How does a small helical protein grip a surface where oily and charged side chains lie side by side? The site considered here, on a type II toxin-antitoxin system toxin of the PemK/MazF family, presents leucines, a proline and a phenylalanine on its strands, with acidic and basic residues nearby. A binder must displace water from such a surface and make up for the hydrogen bonds that are lost.

The target sequence: MKLIKRGEIWIIRGHGYGSKPRPGIVIQNDDIQIESVTVVPLTTDRGEVESTRIPLLVRGPEISRLSFAMVDKVMPIRRIDFGPRVDVVDEKLLREIERALAGHLDLHRDAA

The starting design, a 79-residue minibinder: SDEEALEAMKKLAEDSGSEEALKLYEDAKKSLKEEIKAEKEEAKKSKKLPPKSFRRAIFETMLSQIKSVLEEEEEEEKQ

Folding the sequences together gives this model.
């Protein structure tokens, strides 16, 4: 079984809202080892400017590409649908993505 | 401005002497130029000006990624 770790970017195959593969950032707690892994999918389509799309460069074999983490589309992915790992998000960027997701889910409400 | 943002990234990468930081800067520069071109084409079709705050977010993230590369290299080199 592939070792899948928080902060890694993997290609996700065959998932429901569009059949084509796309990269996703793993945000699951590494201690939670269940059949599915929670990811934030990436797109190259900037769409409309929203707080739910966090830009980042994703390193590829030849060139890094500007991509956008879609925190509003966070989803569970079965381990069998993981393809190759393509990058790792640094800790600062991972925290920015987590902060955006927390805002999306209104998790900061009690911190007032 | 966009030119000032690119210059800040360039100076950071060049002053470091890091080959990885310089490669990341070059990729960032290319990606930003492509994003600006796409924004101009979109504006021509819709006749709307693109929001500048989104481009600033892209720059800030790219700059942060370059800094993270340098921080990792400094830790490894100072062992």
């Amino acid at each position: 079984m592939k070792l899948i770790k928080r902060g890694e970017i993997w290609i996700i195959r065959g998932h429901g809202y569009g059949s084509k593969p796309r990269p996703g950032i793993v945000i699951q707690n590494d201690d939670i080892q269940i059949e599915s892994v929670t990811v934030v999918p990436l797109t190259t389509d900037r769409g409309e400017v929203e707080s739910t799309r966090i830009p980042l460069l994703v390193r590829g074999p030849e060139i890094s590409r500007l991509s956008f983490a879609m925190v509003d589309k966070v989803m569970p992915i079965r381990r069998i649908d993981f393809g190759p790992r393509v990058d790792v998000v640094d800790e600062k960027l991972l925290r920015e993505i987590e902060r955006a997701l927390a805002g999306h889910l209104d998790l900061h409400r009690d911190a007032a | 401005s966009d030119e000032e943002a690119l210059e800040a990234m360039k100076k950071l990468a060049e002053d470091s002497g890091s080959e990885e930081a310089l490669k990341l800067y070059e990729d960032a520069k290319k990606s930003l130029k492509e994003e600006i071109k796409a924004e101009k084409e979109e504006a021509k079709k819709s006749k709307k000006l693109p929001p500048k705050s989104f481009r600033r977010a892209i720059f800030e993230t790219m700059l942060s990624q370059i800094k993270s590369v340098l921080e990792e290299e400094e830790e490894e080199e100072k062992q």

All structures and binding effects described here are computed, and none is measured in a laboratory. Each variant is compared with the baseline, the best design so far, and substitutions are always in the binder.

We begin with proline in place of Phe54, a helix 3 residue that rests against target Val49 and Phe68. The substitution is predicted to destabilize the complex, and no reliable binding arrangement emerges. Proline removes the aromatic ring and a backbone hydrogen-bond donor, so both packing and helix shape may suffer.

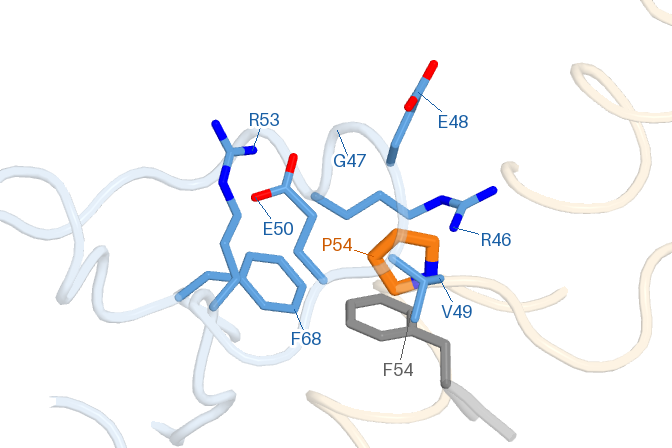
Proline (orange) in place of Phe54 (gray), overlaid on the earlier design's pose, with target residues including Val49 and Phe68 in blue. Only one of the repeated predictions is pictured each time, with dashes for its possible hydrogen bonds; the discussion ignores those that don't recur across predictions.

Next comes alanine in place of Lys78, which lies at the end of helix 3 and has no lasting contact with the target. Predicted binding is essentially unchanged, and the baseline stays. Alanine finds no partner either, presumably because the position is too remote.

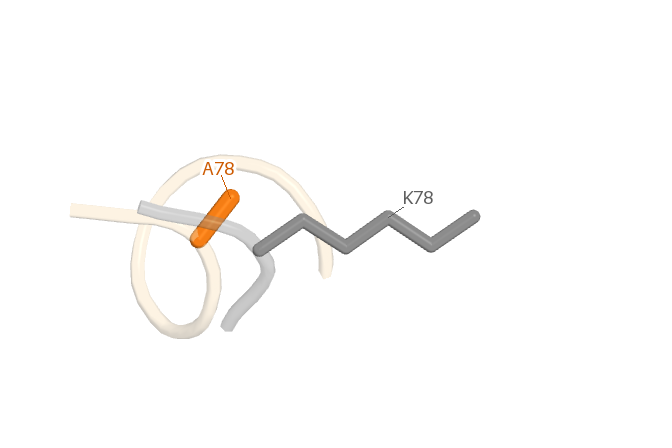
Alanine in place of Lys78, with no target residue near enough to draw.

Now take methionine in place of Lys30 together with alanine in place of Ile58. The lysine, on helix 2, touches target Ile63, while the isoleucine, on helix 3, meets target Pro55 and Leu66. This variant scores below the baseline, and its placement is uncertain. Shrinking the isoleucine could leave a hydrophobic gap, but either substitution may be responsible.

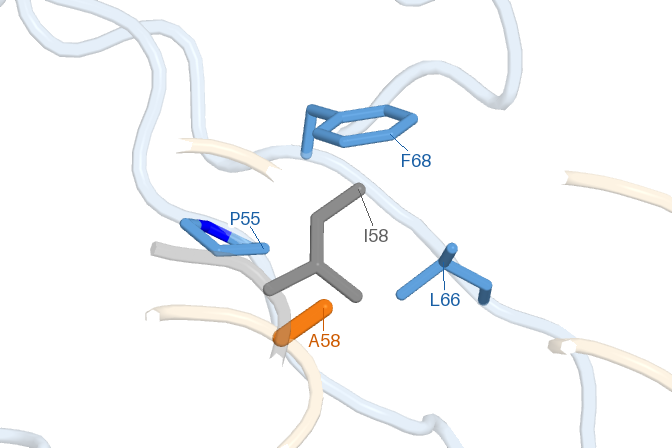
Alanine in place of Ile58, beside target Pro55, Leu66 and Phe68.

Another pair puts phenylalanine in place of Tyr25, which has no steady target partner, and lysine in place of Ala57, which touches target Pro55. The predicted effect is positive, and both enter the baseline. Binder Phe25 remains out of contact, whereas Lys57 keeps the proline contact and adds a salt bridge to target Glu96. That charge pair is the likelier explanation, although neither substitution is tested alone.

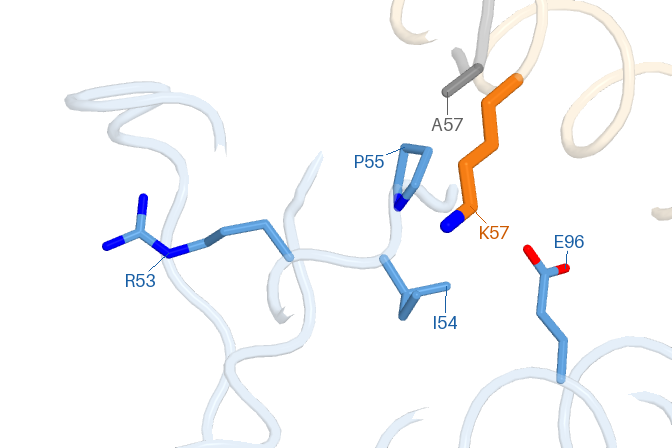
Lysine in place of Ala57, with target Pro55 and Glu96.

Consider lysine in place of Glu35. This helix 2 glutamate lies against target Leu66 and Arg46 and forms a salt bridge with the arginine. The variant is expected to be a weaker binder. It has no well-defined pose, plausibly because an attraction between opposite charges becomes a repulsion.

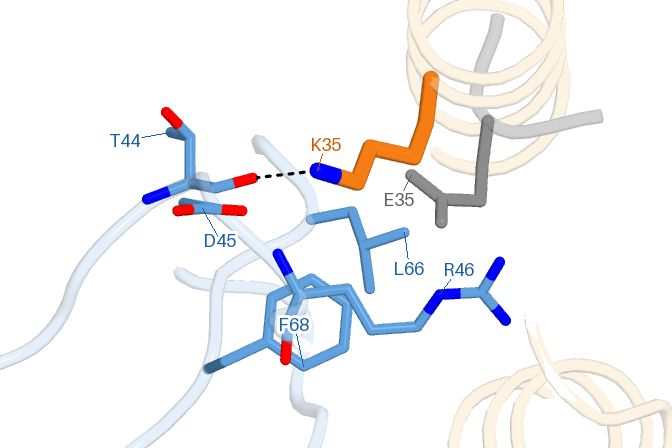
Lysine in place of Glu35, near target Arg46 and Leu66.

Lysine in place of Glu71 reverses a charge on helix 3, at a position with no regular target contact. The variant scores level with the baseline and is not kept. Binder Phe54 picks up a contact with target Arg53, but the lysine itself engages nothing, which probably explains why its charge matters little.

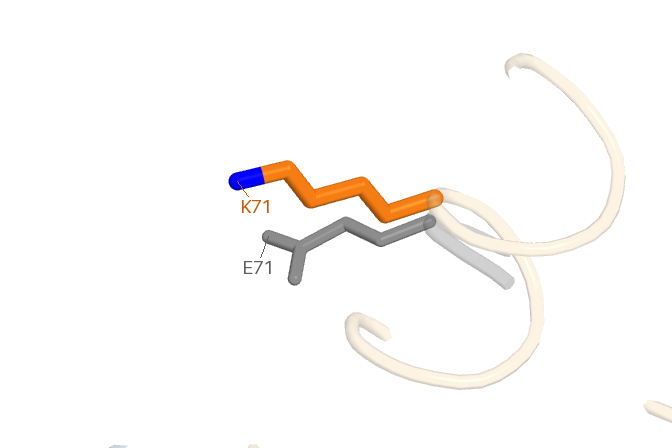
Lysine in place of Glu71, with no target residue within drawing range.

Arginine in place of Ile58 changes the side chain lying on target Pro55 and Leu66. Predicted binding is sharply reduced, with no dependable pose. A long, charged group is costly to strip of water and probably cannot fit this nonpolar patch as isoleucine does.

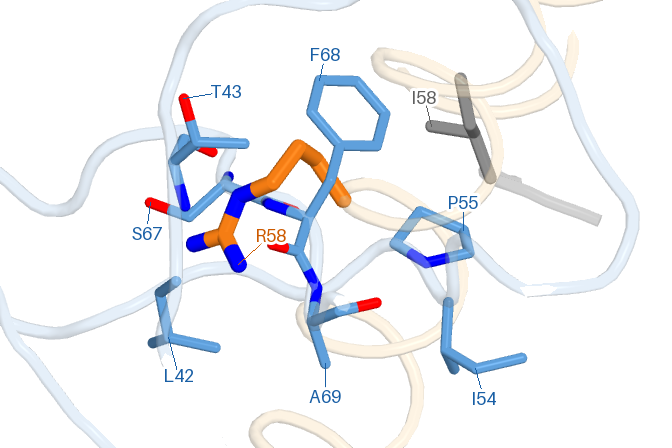
Arginine in place of Ile58, overlaid on the earlier design's pose, near target Ile54, Pro55 and Phe68.

The following variant has valine in place of Asp27 and alanine in place of Lys57. The aspartate touches target Ile63 and Ser64 and hydrogen-bonds to the serine's backbone, while the lysine reaches target Pro55 and Glu96. The predicted effect is strongly negative, and the binding geometry is unresolved. Neither new side chain can supply the old polar interaction, so both losses may contribute.

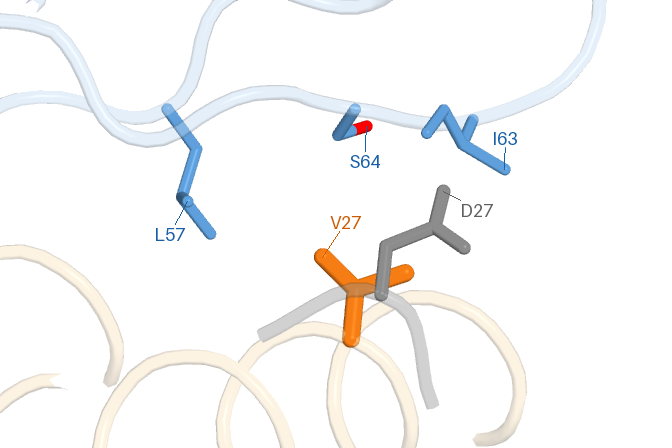
Valine in place of Asp27, beside target Leu57, Ile63 and Ser64.

Now pair alanine in place of Lys57 with serine in place of Lys30, the neighbour of target Ile63. The variant scores below the baseline and cannot be placed reliably. Losing the bridge to target Glu96 may matter here too. Since the drop is smaller than before, valine at binder position 27 appears more costly than serine at position 30.

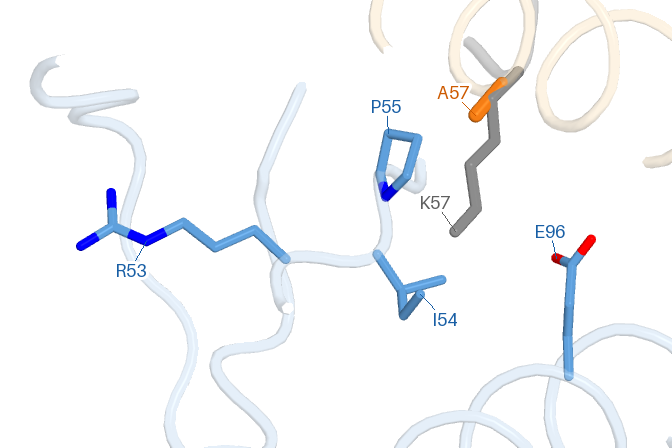
Alanine in place of Lys57, with target Pro55 and Glu96.

Alanine in place of Ser31 removes a hydroxyl from a helix 2 residue that grazes target Leu57, Ser64, Arg65 and Leu66. This is predicted to stabilize the complex, and it joins the baseline. Alanine only brushes the two leucines, where a methyl group may suit better than a hydroxyl needing a partner. Shifts elsewhere could also help: binder Glu39 gains a salt bridge to target Arg46, and binder Pro51 and Phe54 meet target Glu50, although Phe54 leaves target Val49.

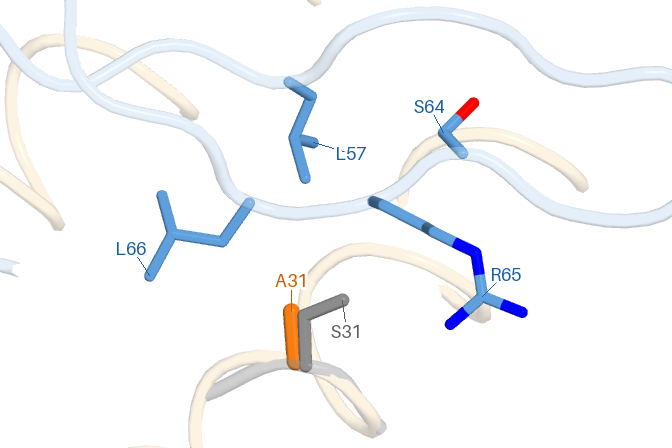
Alanine in place of Ser31, near target Leu57, Ser64, Arg65 and Leu66.

Tyrosine in place of Pro51 alters a loop residue that leans on target Glu50. Predicted binding is reduced. The tyrosine merely skims target Val49, so the loop seems to give up a contact and proline's rigidity for little return.

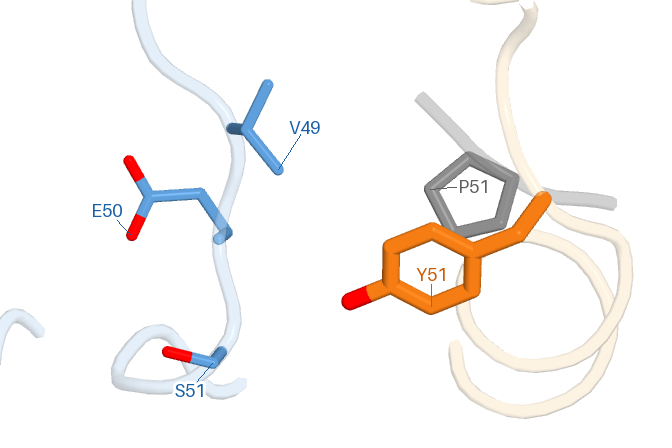
Tyrosine in place of Pro51, beside target Val49, Glu50 and Ser51.

On helix 3, proline in place of Ser68 replaces a residue that touches and hydrogen-bonds to target Asp90. This variant scores far below the baseline and lacks a credible pose. The hydroxyl is gone, but the likelier problem is that proline interrupts the helix's own backbone hydrogen bonds.

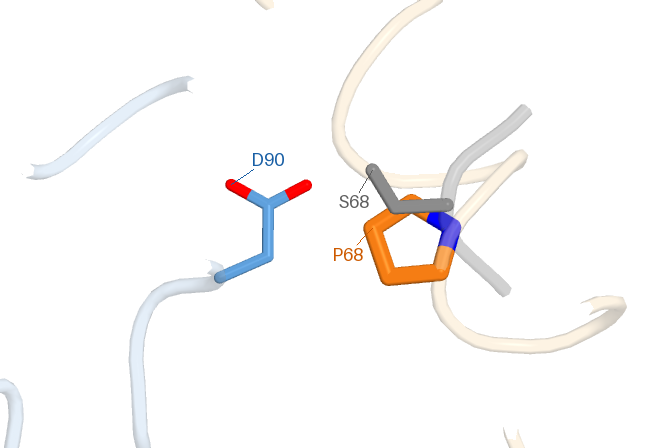
Proline in place of Ser68, next to target Asp90.

Leucine in place of Ala31 comes with glutamine in place of Pro50. The alanine lightly touches target Leu57 and Leu66, and the loop proline sits against target Arg46 and Glu50. The design is expected to be a much weaker binder, and no clear arrangement emerges. Leucine may crowd a tight space and glutamine may loosen the loop, but their effects cannot be separated.

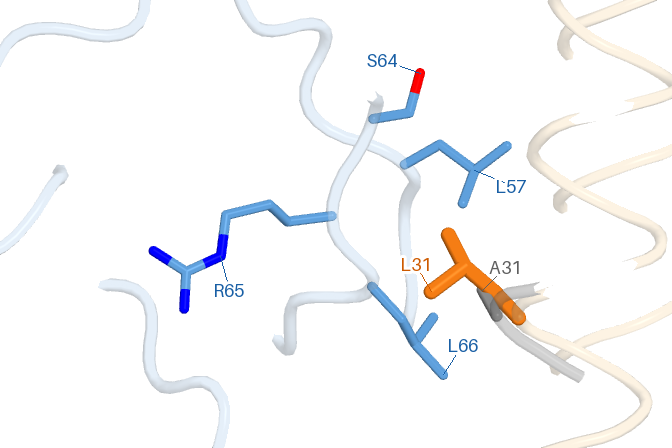
Leucine in place of Ala31, near target Leu57 and Leu66.

Arginine in place of Glu20 reverses a helix 2 charge that forms a salt bridge with target Arg59. Predicted binding is improved, making this the baseline. The new arginine has no steady target partner. Elsewhere, binder Phe54 regains target Val49, while binder Asp27 loses a hydrogen bond to target Ser64, binder Glu39 its bridge to target Arg46, and binder Pro51 its contact with target Glu50. These contacts do not explain the gain.

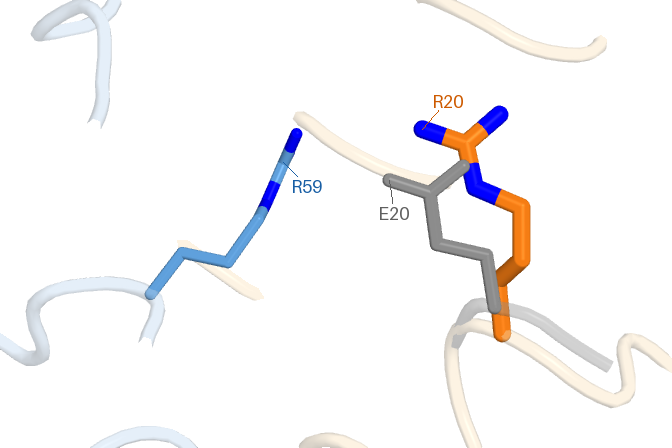
Arginine in place of Glu20, with target Arg59.

Take glutamate in place of Phe54 along with alanine in place of Lys57. In this baseline the ring contacts target Val49, Arg53 and Phe68, and the lysine rests on target Pro55. The pair is predicted to destabilize the complex greatly. Glutamate forms salt bridges with target Arg46 and Arg53, while alanine hardly reaches the proline. The new charge pairs apparently cannot repay the packing lost across the two positions.

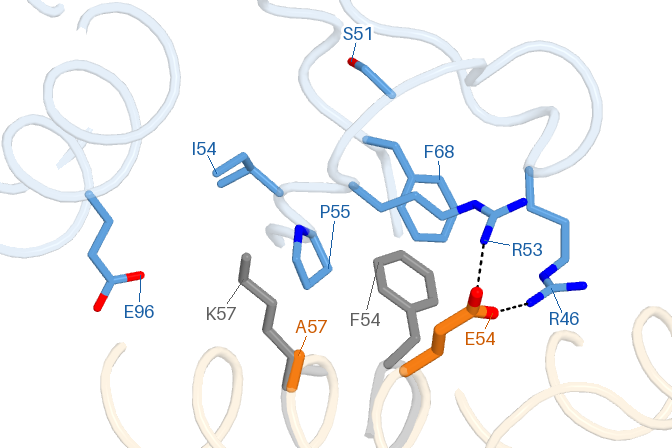
Glutamate in place of Phe54 and alanine in place of Lys57, with target Arg46, Arg53, Pro55 and Phe68.

Glutamate in place of Leu24 changes a helix 2 residue that lies against target Leu57. The predicted effect is large and negative. The glutamate bridges to target Arg59, but binder Lys23 and Asp27 lose their hydrogen bonds to the backbone of target Glu62 and Ser64, and the aspartate also leaves target Ile63. The leucine contact probably holds this stretch of helix in position.

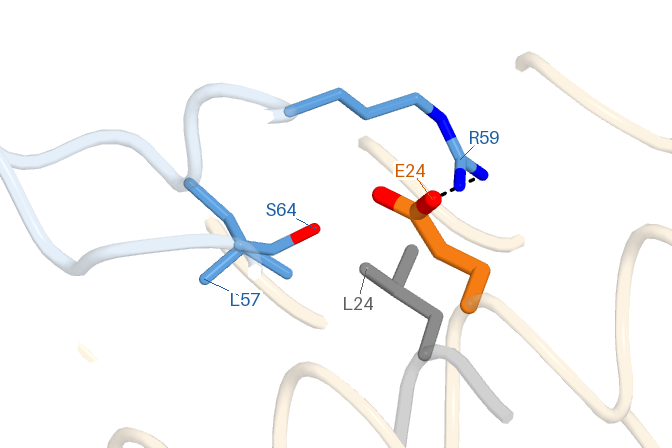
Glutamate in place of Leu24, near target Leu57, Arg59 and Ser64.

Lysine in place of Ala38 is combined with alanine in place of Ser68. The old residues touch target Arg46 and Asp90, respectively. The variant scores above the baseline, and both substitutions are kept. Lysine hydrogen-bonds to the backbone of target Thr44, and alanine preserves the aspartate contact. Binder Glu39 and Phe54 settle against target Arg46, the former restoring its salt bridge and the latter leaving target Val49. The added polar contacts and alanine's preference for helices may both contribute.

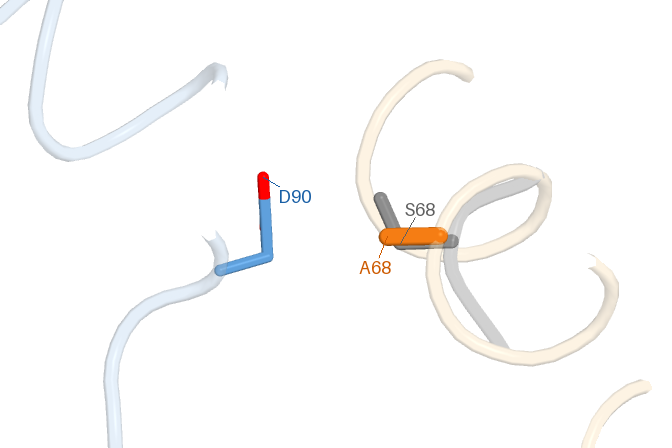
Alanine in place of Ser68, next to target Asp90.

This design is the best overall, and its predicted binding is far better than at the start, with a confidently modelled interface. Its new residues are Arg20, Phe25, Ala31, Lys38, Lys57 and Ala68.

The final sequence: SDEEALEAMKKLAEDSGSERALKLFEDAKKALKEEIKKEKEEAKKSKKLPPKSFRRKIFETMLSQIKAVLEEEEEEEKQ

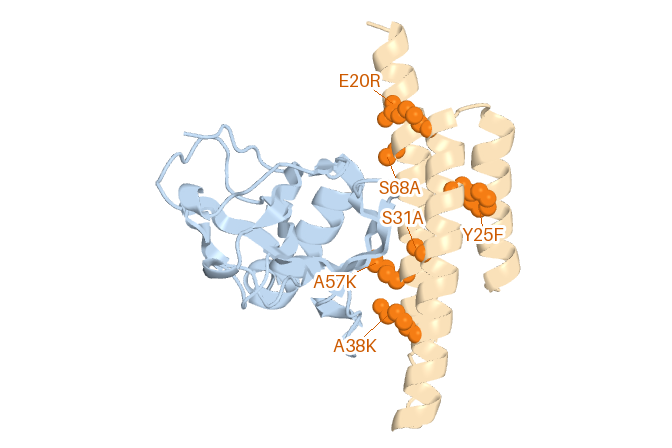
The final complex, with the target pale blue, the binder pale orange and side chains that differ from the start as orange spheres.

For this target, the predictions favor a hydrophobic centre: leucine at binder position 24 against target Leu57, an aromatic ring at 54 against target Phe68, and isoleucine at 58 against target Pro55 and Leu66. Binder Thr61, Met62 and Gln65 extend this surface, though they are never varied.

Around that centre they favor matched polar groups: aspartate at binder position 27 for the backbone of target Ser64, glutamates at 35 and 39 for target Arg46, and lysines at 38 and 57 for the backbone of target Thr44 and the charge of target Glu96. Of these, only position 35 is tested alone. A small alanine suits position 31 and is accommodated at 68, and arginine is preferred to glutamate at 20 for reasons that remain unclear.

The predictions argue against charging the hydrophobic centre, even when a salt bridge results, and against lysine at 35, tyrosine in place of the loop proline at 51, and proline within helix 3.